Researcher: This site on a carboxypeptidase regulatory-like domain-containing protein from Cytophagales is mostly loops, rich in proline and cysteine, with few charges to pair with. How does a 64-residue minibinder hold on to such a surface?

The target is: MDRHLFQVLVVLTLSGLAFGSCKSQQMESNNGTLAGNLGLLEGNCMPGPGRPPCEPAPISGTIYITKPSERYQADLLIRKVDVSEDGLFSVKLEPGKYSVFVQDGDQITCTITNCPDQCYCLLVEIVDTKVTNQDVTINHATW

The starting binder is: EEIKELYIYYYPQANNKYIYIFQFEFEEDGKYKYKYIIINLKYNKDDKKYEFYEDPRYYEYEDQ

Predicted structure:
Amino acid sequence: MDRHLFQVLVVLTLSGLAFGSCKSQQMESNNGTLAGNLGLLEGNCMPGPGRPPCEPAPISGTIYITKPSERYQADLLIRKVDVSEDGLFSVKLEPGKYSVFVQDGDQITCTITNCPDQCYCLLVEIVDTKVTNQDVTINHATW
Amino acid sequence: EEIKELYIYYYPQANNKYIYIFQFEFEEDGKYKYKYIIINLKYNKDDKKYEFYEDPRYYEYEDQ
Repeated sequence: MDRHLFQVLVVLTLSGLAFGSCKSQQMESNNGTLAGNLGLLEGNCMPGPGRPPCEPAPISGTIYITKPSERYQADLLIRKVDVSEDGLFSVKLEPGKYSVFVQDGDQITCTITNCPDQCYCLLVEIVDTKVTNQDVTINHATW
Repeated sequence: EEIKELYIYYYPQANNKYIYIFQFEFEEDGKYKYKYIIINLKYNKDDKKYEFYEDPRYYEYEDQ
């Protein structure tokens, strides 16, 4: 191994660390967490006396976390999360705003659209070192 | 005649649809009665308004 080549690489690396790497390390502080329950709401949900409110049942499935968007776009995808049968998910994300979509059959769908002004699918904000709770419910119920 | 309790249930659906259920609980002649109003809304992006996509539905039950 050439010591002159190694010393040149070390100097260039240190200069980058002093200028770019230190800023990169400061910019990459801590992630936040998006956590929640993936569920399916189905059946006849007409209310009545002695009938508890309809509640989603936990299901396995896939959620898609994207840059903010009304409709799913593959080029905006940040994270694909496979959710086990207990429906529980927890994923670390850089601070920022995201949209959350879910696989429903052959479609990647939006369970809640946040309007007015601009419409975004299930808009969430991730805050450094915080847990943001957001359930995702596929609604196949009737009323 | 007098409303004792009001419960509001909210069930969003795909395609900018939203279901609100208003459950009114009131007492009349020593019996509890329940009245429900089901409101089905859709957001119309062109008009920037929420609008009914079905007529509101009403029904009631009497306890005992």

Modeller: The chemistry on offer is nonpolar contact and hydrogen bonding, often to exposed backbone. All the structures and binding effects we discuss are computed, and none is measured. Each round is compared with the parent sequence, meaning the best design so far.

Researcher: The first round makes Tyr9→Val and Tyr43→Ile in the binder. What happens?

Modeller: The pair is computed to be unfavorable. In the parent sequence, Tyr9 rests on target Pro53, and Tyr43 covers target Cys115, Pro116 and Cys119. The variant has no reliable placement, so I can only infer that short, branched side chains replace those broad rings poorly.

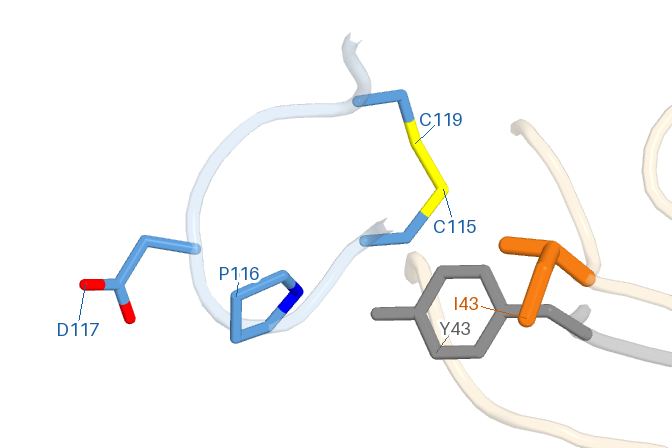
Tyr43→Ile near target Cys115, Pro116 and Cys119, with the old side chain gray, the new one orange and target residues blue. Dashes in these pictures mark polar contacts in a single prediction; only those that persist from model to model count as bonds in the text.

Researcher: What about Pro12→Trp, Ile21→Phe and Tyr43→Met?

Modeller: These are also computed to be unfavorable, with the binding mode uncertain. Pro12 normally touches target Ile112 and hydrogen-bonds through its backbone to target Asn139, while Ile21 meets target Pro47 and Trp143. Larger rings may crowd those spots, but Tyr43 is lost too.

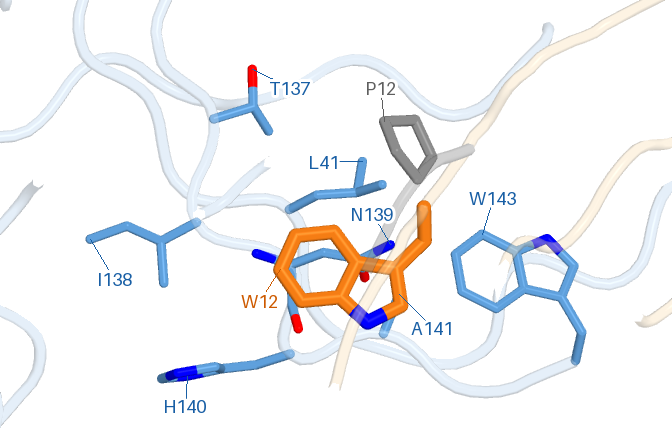
Pro12→Trp, laid onto the parent's pose, near target Thr137, Asn139 and Trp143.

Researcher: And Pro12→Ser, Gln13→Ala and Ile19→Met?

Modeller: Together they are computed to be unfavorable, and no clear arrangement emerges. Gln13 had touched target Asn139, and Ile19 target Trp143. Serine and methionine are more flexible than the residues they replace, which might loosen the fit.

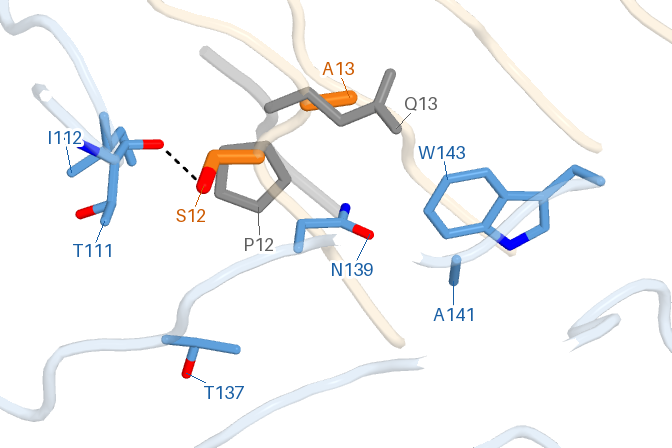
Pro12→Ser and Gln13→Ala near target Ile112, Asn139 and Trp143.

Researcher: Suppose the first strand takes Tyr7→Lys, Ile8→Ala, Gln13→Tyr and Ala14→Asn.

Modeller: That is computed to be neutral, though the placement is doubtful, and the parent sequence stays. Tyr7 and Ile8 have no lasting contacts to lose, and Ala14 only grazes target Cys110 and Thr111. Gln13's contact with target Asn139 may count for little.

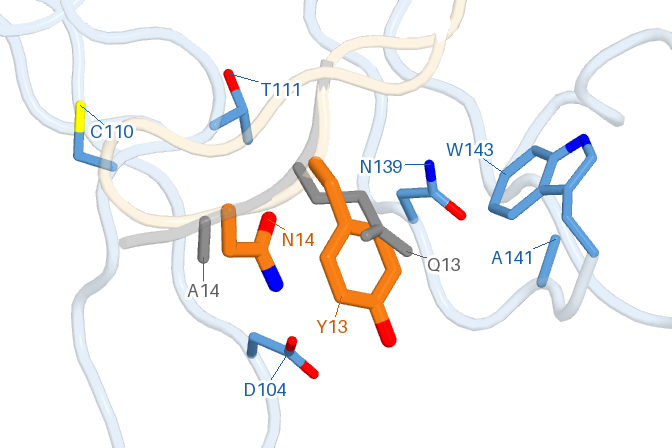
Gln13→Tyr and Ala14→Asn near target Cys110, Thr111 and Asn139.

Researcher: How does Ala14→Asn fare with Lys45→Arg and Arg57→Glu?

Modeller: The combination is computed to be unfavorable, without a dependable pose. Lys45 forms a salt bridge with target Glu70, and Arg57 donates a hydrogen bond to the backbone of target Trp143. Arginine keeps lysine's charge, but glutamate cannot replace that donor, which is one plausible cost.

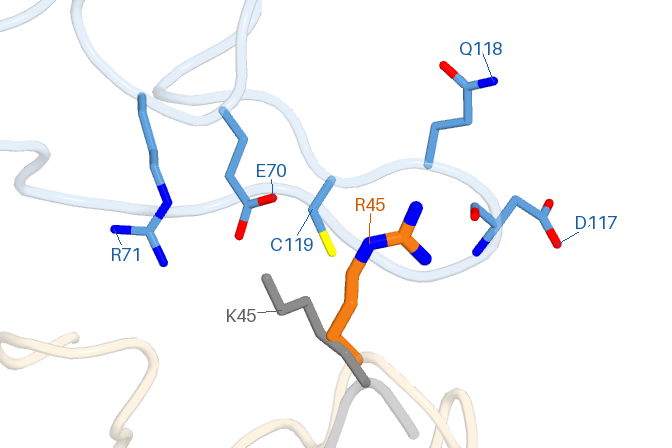
Lys45→Arg, laid onto the parent's pose, near target Glu70, Arg71 and Cys119.

Researcher: Next come Tyr11→Asp, Asn16→Tyr and Ile21→Met.

Modeller: They are computed to be unfavorable. Tyr11 lies against target Leu41, Cys54 and Trp143 and hydrogen-bonds to the Cys54 backbone, while Asn16 bonds to target Thr113. The new contacts are unresolved, but a short, charged aspartate seems ill suited to Tyr11's largely nonpolar surroundings.

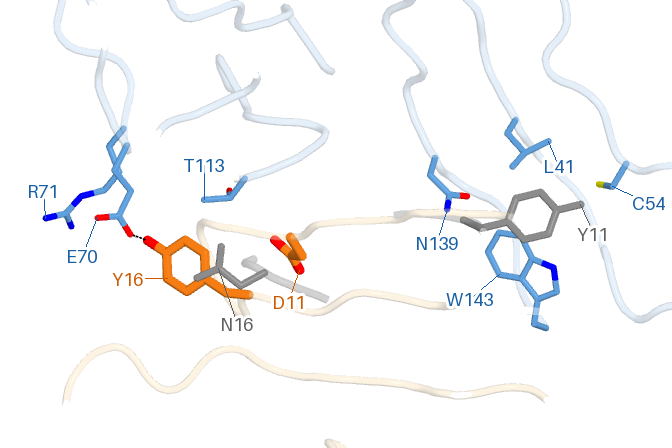
Asn16→Tyr and Tyr11→Asp with target Leu41, Cys54, Thr113 and Trp143.

Researcher: What of two smaller side chains, Pro12→Ala and Ile21→Val?

Modeller: This pair is computed to be unfavorable and cannot be placed with confidence. Both mutations trim nonpolar surface, facing target Ile112 at one position and target Pro47 and Trp143 at the other. Alanine also releases proline's backbone constraint. Either mutation could be responsible.

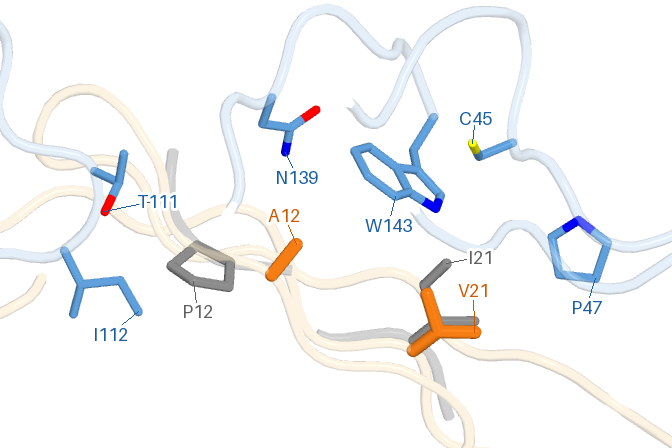
Pro12→Ala and Ile21→Val near target Pro47, Ile112 and Trp143.

Researcher: Then Tyr18→Met, Ile21→Lys and Lys45→Arg?

Modeller: The set is computed to be unfavorable, again with uncertain geometry. Methionine lacks the hydroxyl that Tyr18 offers to the backbone of target Thr113, and Lys21 would bring charge to a nonpolar patch. Arg45's own effect cannot be separated out.

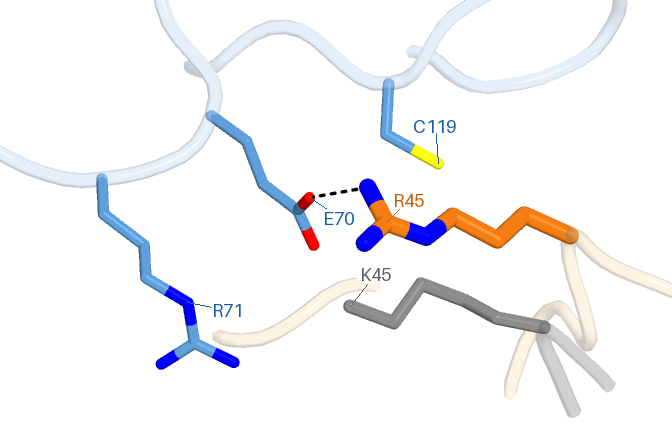
Lys45→Arg beside target Glu70, Arg71 and Cys119.

Researcher: What do Tyr11→His and Ala14→Lys do?

Modeller: They are computed to be unfavorable. Histidine is aromatic, but it may be too short to both cover target Leu41 and Trp143 and reach the Cys54 backbone. Lysine adds bulk near target Cys110 and Thr111. No trustworthy pose distinguishes these explanations.

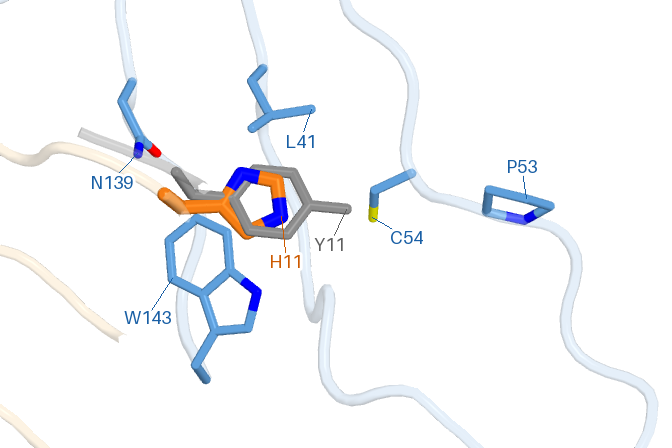
Tyr11→His among target Leu41, Cys54 and Trp143.

Researcher: And Tyr11→Lys, Ala14→Ser, Lys45→Asn and Arg57→Val?

Modeller: This round is computed to be unfavorable, with no settled binding mode. It removes Tyr11's ring, the charge that pairs with target Glu70 and the donor to target Trp143. Every Tyr11 replacement has lost ground, though always alongside other mutations.

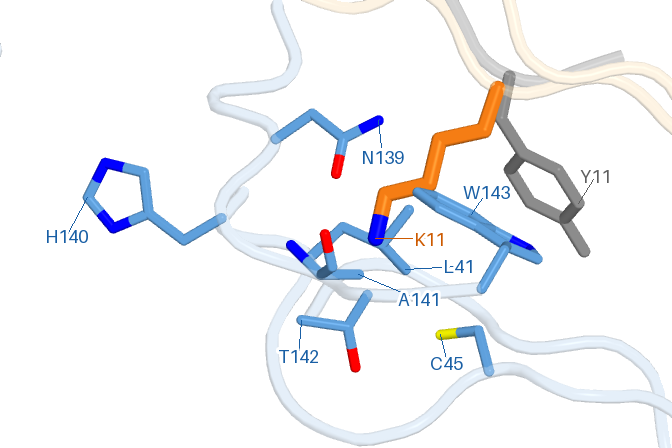
Tyr11→Lys, laid onto the parent's pose, near target Leu41, Asn139 and Trp143.

Researcher: Take Gln23→Glu, Ile39→Leu, Asn40→Lys and Asp55→Pro.

Modeller: The result is computed to be neutral, so none is kept. Lys40 reaches target Trp143, which Asn40 did not, lying against it and bonding to its backbone. The other mutated positions remain off the interface. Binder Tyr36 and Arg57 gain contacts with target Pro49 and Met46, respectively, yet the added contacts bring no net benefit.

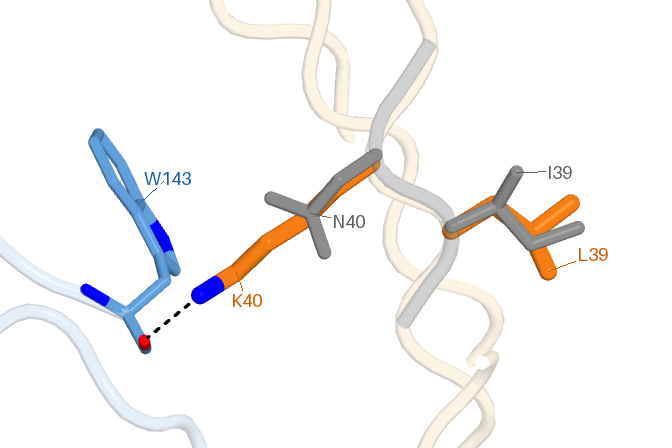
Asn40→Lys and Ile39→Leu with target Trp143.

Researcher: How about Asn16→Thr and Tyr61→Phe?

Modeller: That pair is computed to be favorable and gives the new parent sequence. Thr16 still touches target Thr113 but drops asparagine's hydrogen bond. Neighboring Asn15 now bonds through its backbone to target Cys110 and Thr113, so the loop may sit better, although Gln13 leaves target Asn139 and Lys45 loses its packing against target Glu70. Phe61 stays on target Pro49, suggesting that the ring suffices there.

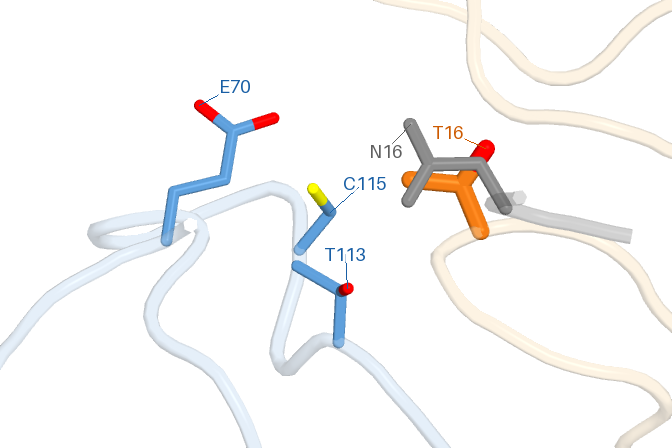
Asn16→Thr near target Glu70, Thr113 and Cys115.

Researcher: From there, what about Lys4→Leu, Tyr10→Phe, Ile21→Val and Asn40→Lys?

Modeller: The group is computed to be favorable and is carried forward. Phe10 makes a nonpolar contact with target Ile112 that tyrosine lacked. Val21 keeps target Pro47 but lets go of Trp143, which Lys40 again engages. Leu4 makes no stable contact, while binder Tyr36 and Tyr59 add packing on target Pro49 and Pro47, respectively. Val21 appeared earlier in a losing round and Lys40 in a neutral one, so their companions evidently matter.

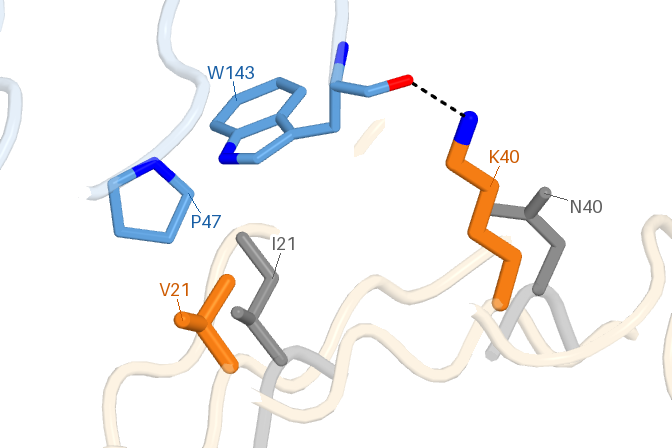
Ile21→Val and Asn40→Lys beside target Pro47 and Trp143.

Researcher: Now Tyr32→Ile, Lys35→Ile and Tyr59→Leu?

Modeller: These are computed to be favorable and join the parent sequence. Leu59 retains tyrosine's contacts with target Met46 and Pro47 without its hydrogen bond to the Pro47 backbone, so nonpolar contact appears sufficient. Neither isoleucine touches the target steadily, but their branched shape may stabilize the strand. Binder Ala14 gains a backbone hydrogen bond with target Thr111, and Phe61 meets target Gly48.

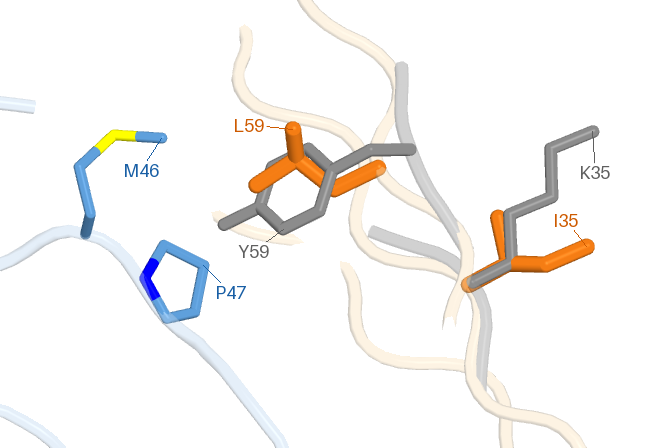
Tyr59→Leu and Lys35→Ile with target Met46 and Pro47.

Researcher: What follows from Ile38→Ser, Tyr43→Met and Leu59→Ile?

Modeller: They are computed to be strongly unfavorable. Ile38 had spanned target Met46, Pro47 and Trp143, and both Ser38 and Ile59 lose Pro47. Met43 keeps target Cys115 but gives up Pro116 and Cys119. Binder Tyr11 and Tyr36 lose their hydrogen bonds to target Cys54 and Gly48, and Lys45 approaches the like-charged target Arg71. Despite a little new packing by Val21 and Lys45, the interface seems to loosen in several places.

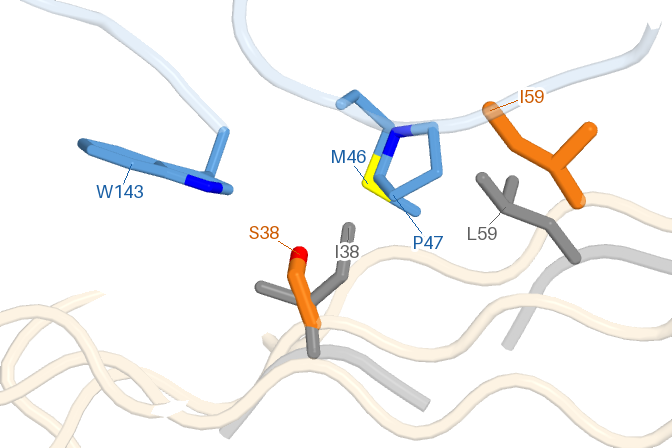
Ile38→Ser and Leu59→Ile near target Met46, Pro47 and Trp143.

Researcher: And Thr16→Phe, Ile38→His and Tyr50→Leu?

Modeller: This set is computed to be strongly unfavorable, and its placement is unreliable. Phenylalanine adds bulk beside target Thr113, and leucine cannot make Tyr50's hydrogen bond to the backbone of target Cys115. Both large setbacks put a polar residue at binder position 38, which suggests, without proving, that it needs to be nonpolar.

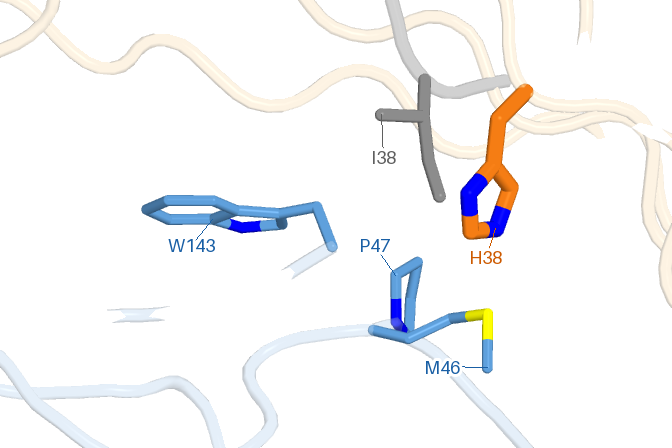
Ile38→His beside target Met46, Pro47 and Trp143.

Researcher: What about Lys42→Arg and Asp63→Glu?

Modeller: They are computed to be neutral and are not retained. Each preserves its charge, and neither position has a lasting target contact before or after.

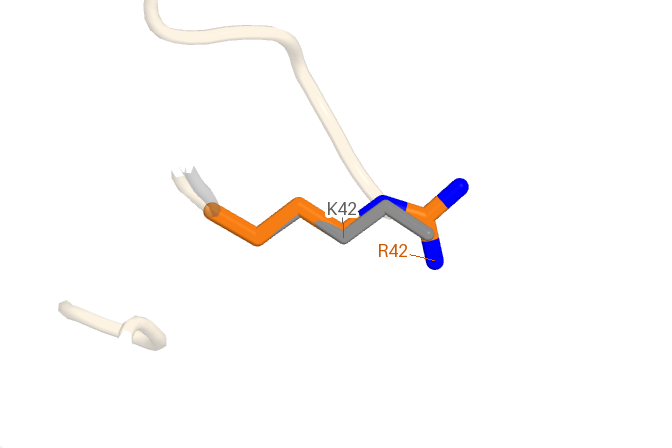
Lys42→Arg, with the old binder laid onto the new pose and no target residue close enough to draw.

Researcher: And the binder mutations Tyr7→Lys, Ile39→Leu and Leu41→Ile?

Modeller: The trio is computed to be favorable and is kept. None of these positions touches the target steadily, before or after. Binder Lys45 gains target Cys115, while Thr16 leaves target Thr113, Phe61 leaves target Gly48, and Tyr50 loses its bond to Cys115. The contacts do not explain the gain; an effect on the binder's own fold is possible.

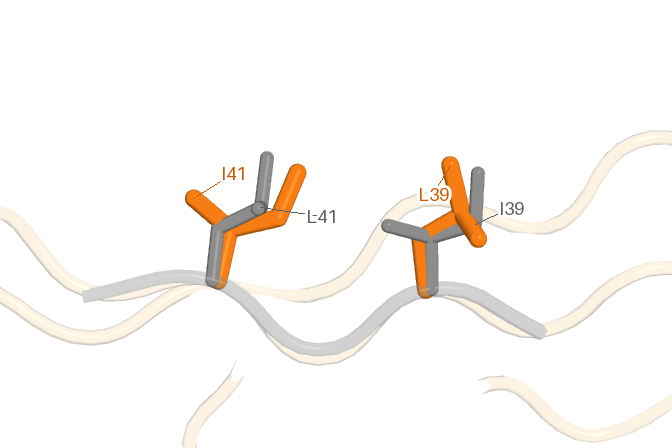
Ile39→Leu and Leu41→Ile, with no target residue close enough to draw.

Researcher: Which design comes out best overall?

Modeller: That last one, which is computed to be far more favorable than the start and has a confidently predicted interface. It accumulates the mutations of all four favorable rounds.

Its sequence is: EEILELKIYFYPQANTKYIYVFQFEFEEDGKIKYIYIILKIKYNKDDKKYEFYEDPRYLEFEDQ

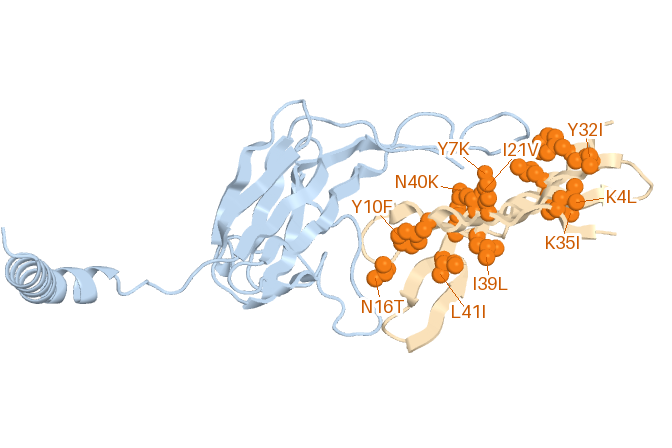
The final complex, with the target pale blue, the binder pale orange and side chains that differ from the start as orange spheres.

Researcher: So what does this target want from a binder?

Modeller: The predictions favor broad nonpolar coverage of the target's Met46 to Pro49 loop, with aliphatic Val21, Ile38 and Leu59 and aromatic Tyr34, Tyr36 and Phe61. They also favor Tyr9 on target Pro53, Tyr11 across target Leu41, Cys54 and Trp143, and Tyr43 over target Cys115, Pro116 and Cys119. Binder Phe10, Pro12 and Tyr18 gather around target Ile112, and Ile19 rests on target Trp143.

The favored polar contacts mostly involve target backbone: binder Ala14 and Asn15 pair with the Cys110 to Thr113 stretch, Tyr11 and Tyr36 bond to Cys54 and Gly48, and Lys40 and Arg57 reach Trp143. Binder Lys45 supplies the salt bridge to target Glu70.

Since mutations always came in groups, the warnings are inferences. The predictions argue against polar residues at binder position 38, against replacing Tyr11, Pro12 or Tyr43, and against bulky rings at position 16. They also discourage judging a design by added contacts alone, since it can gain some without improving and lose some while improving.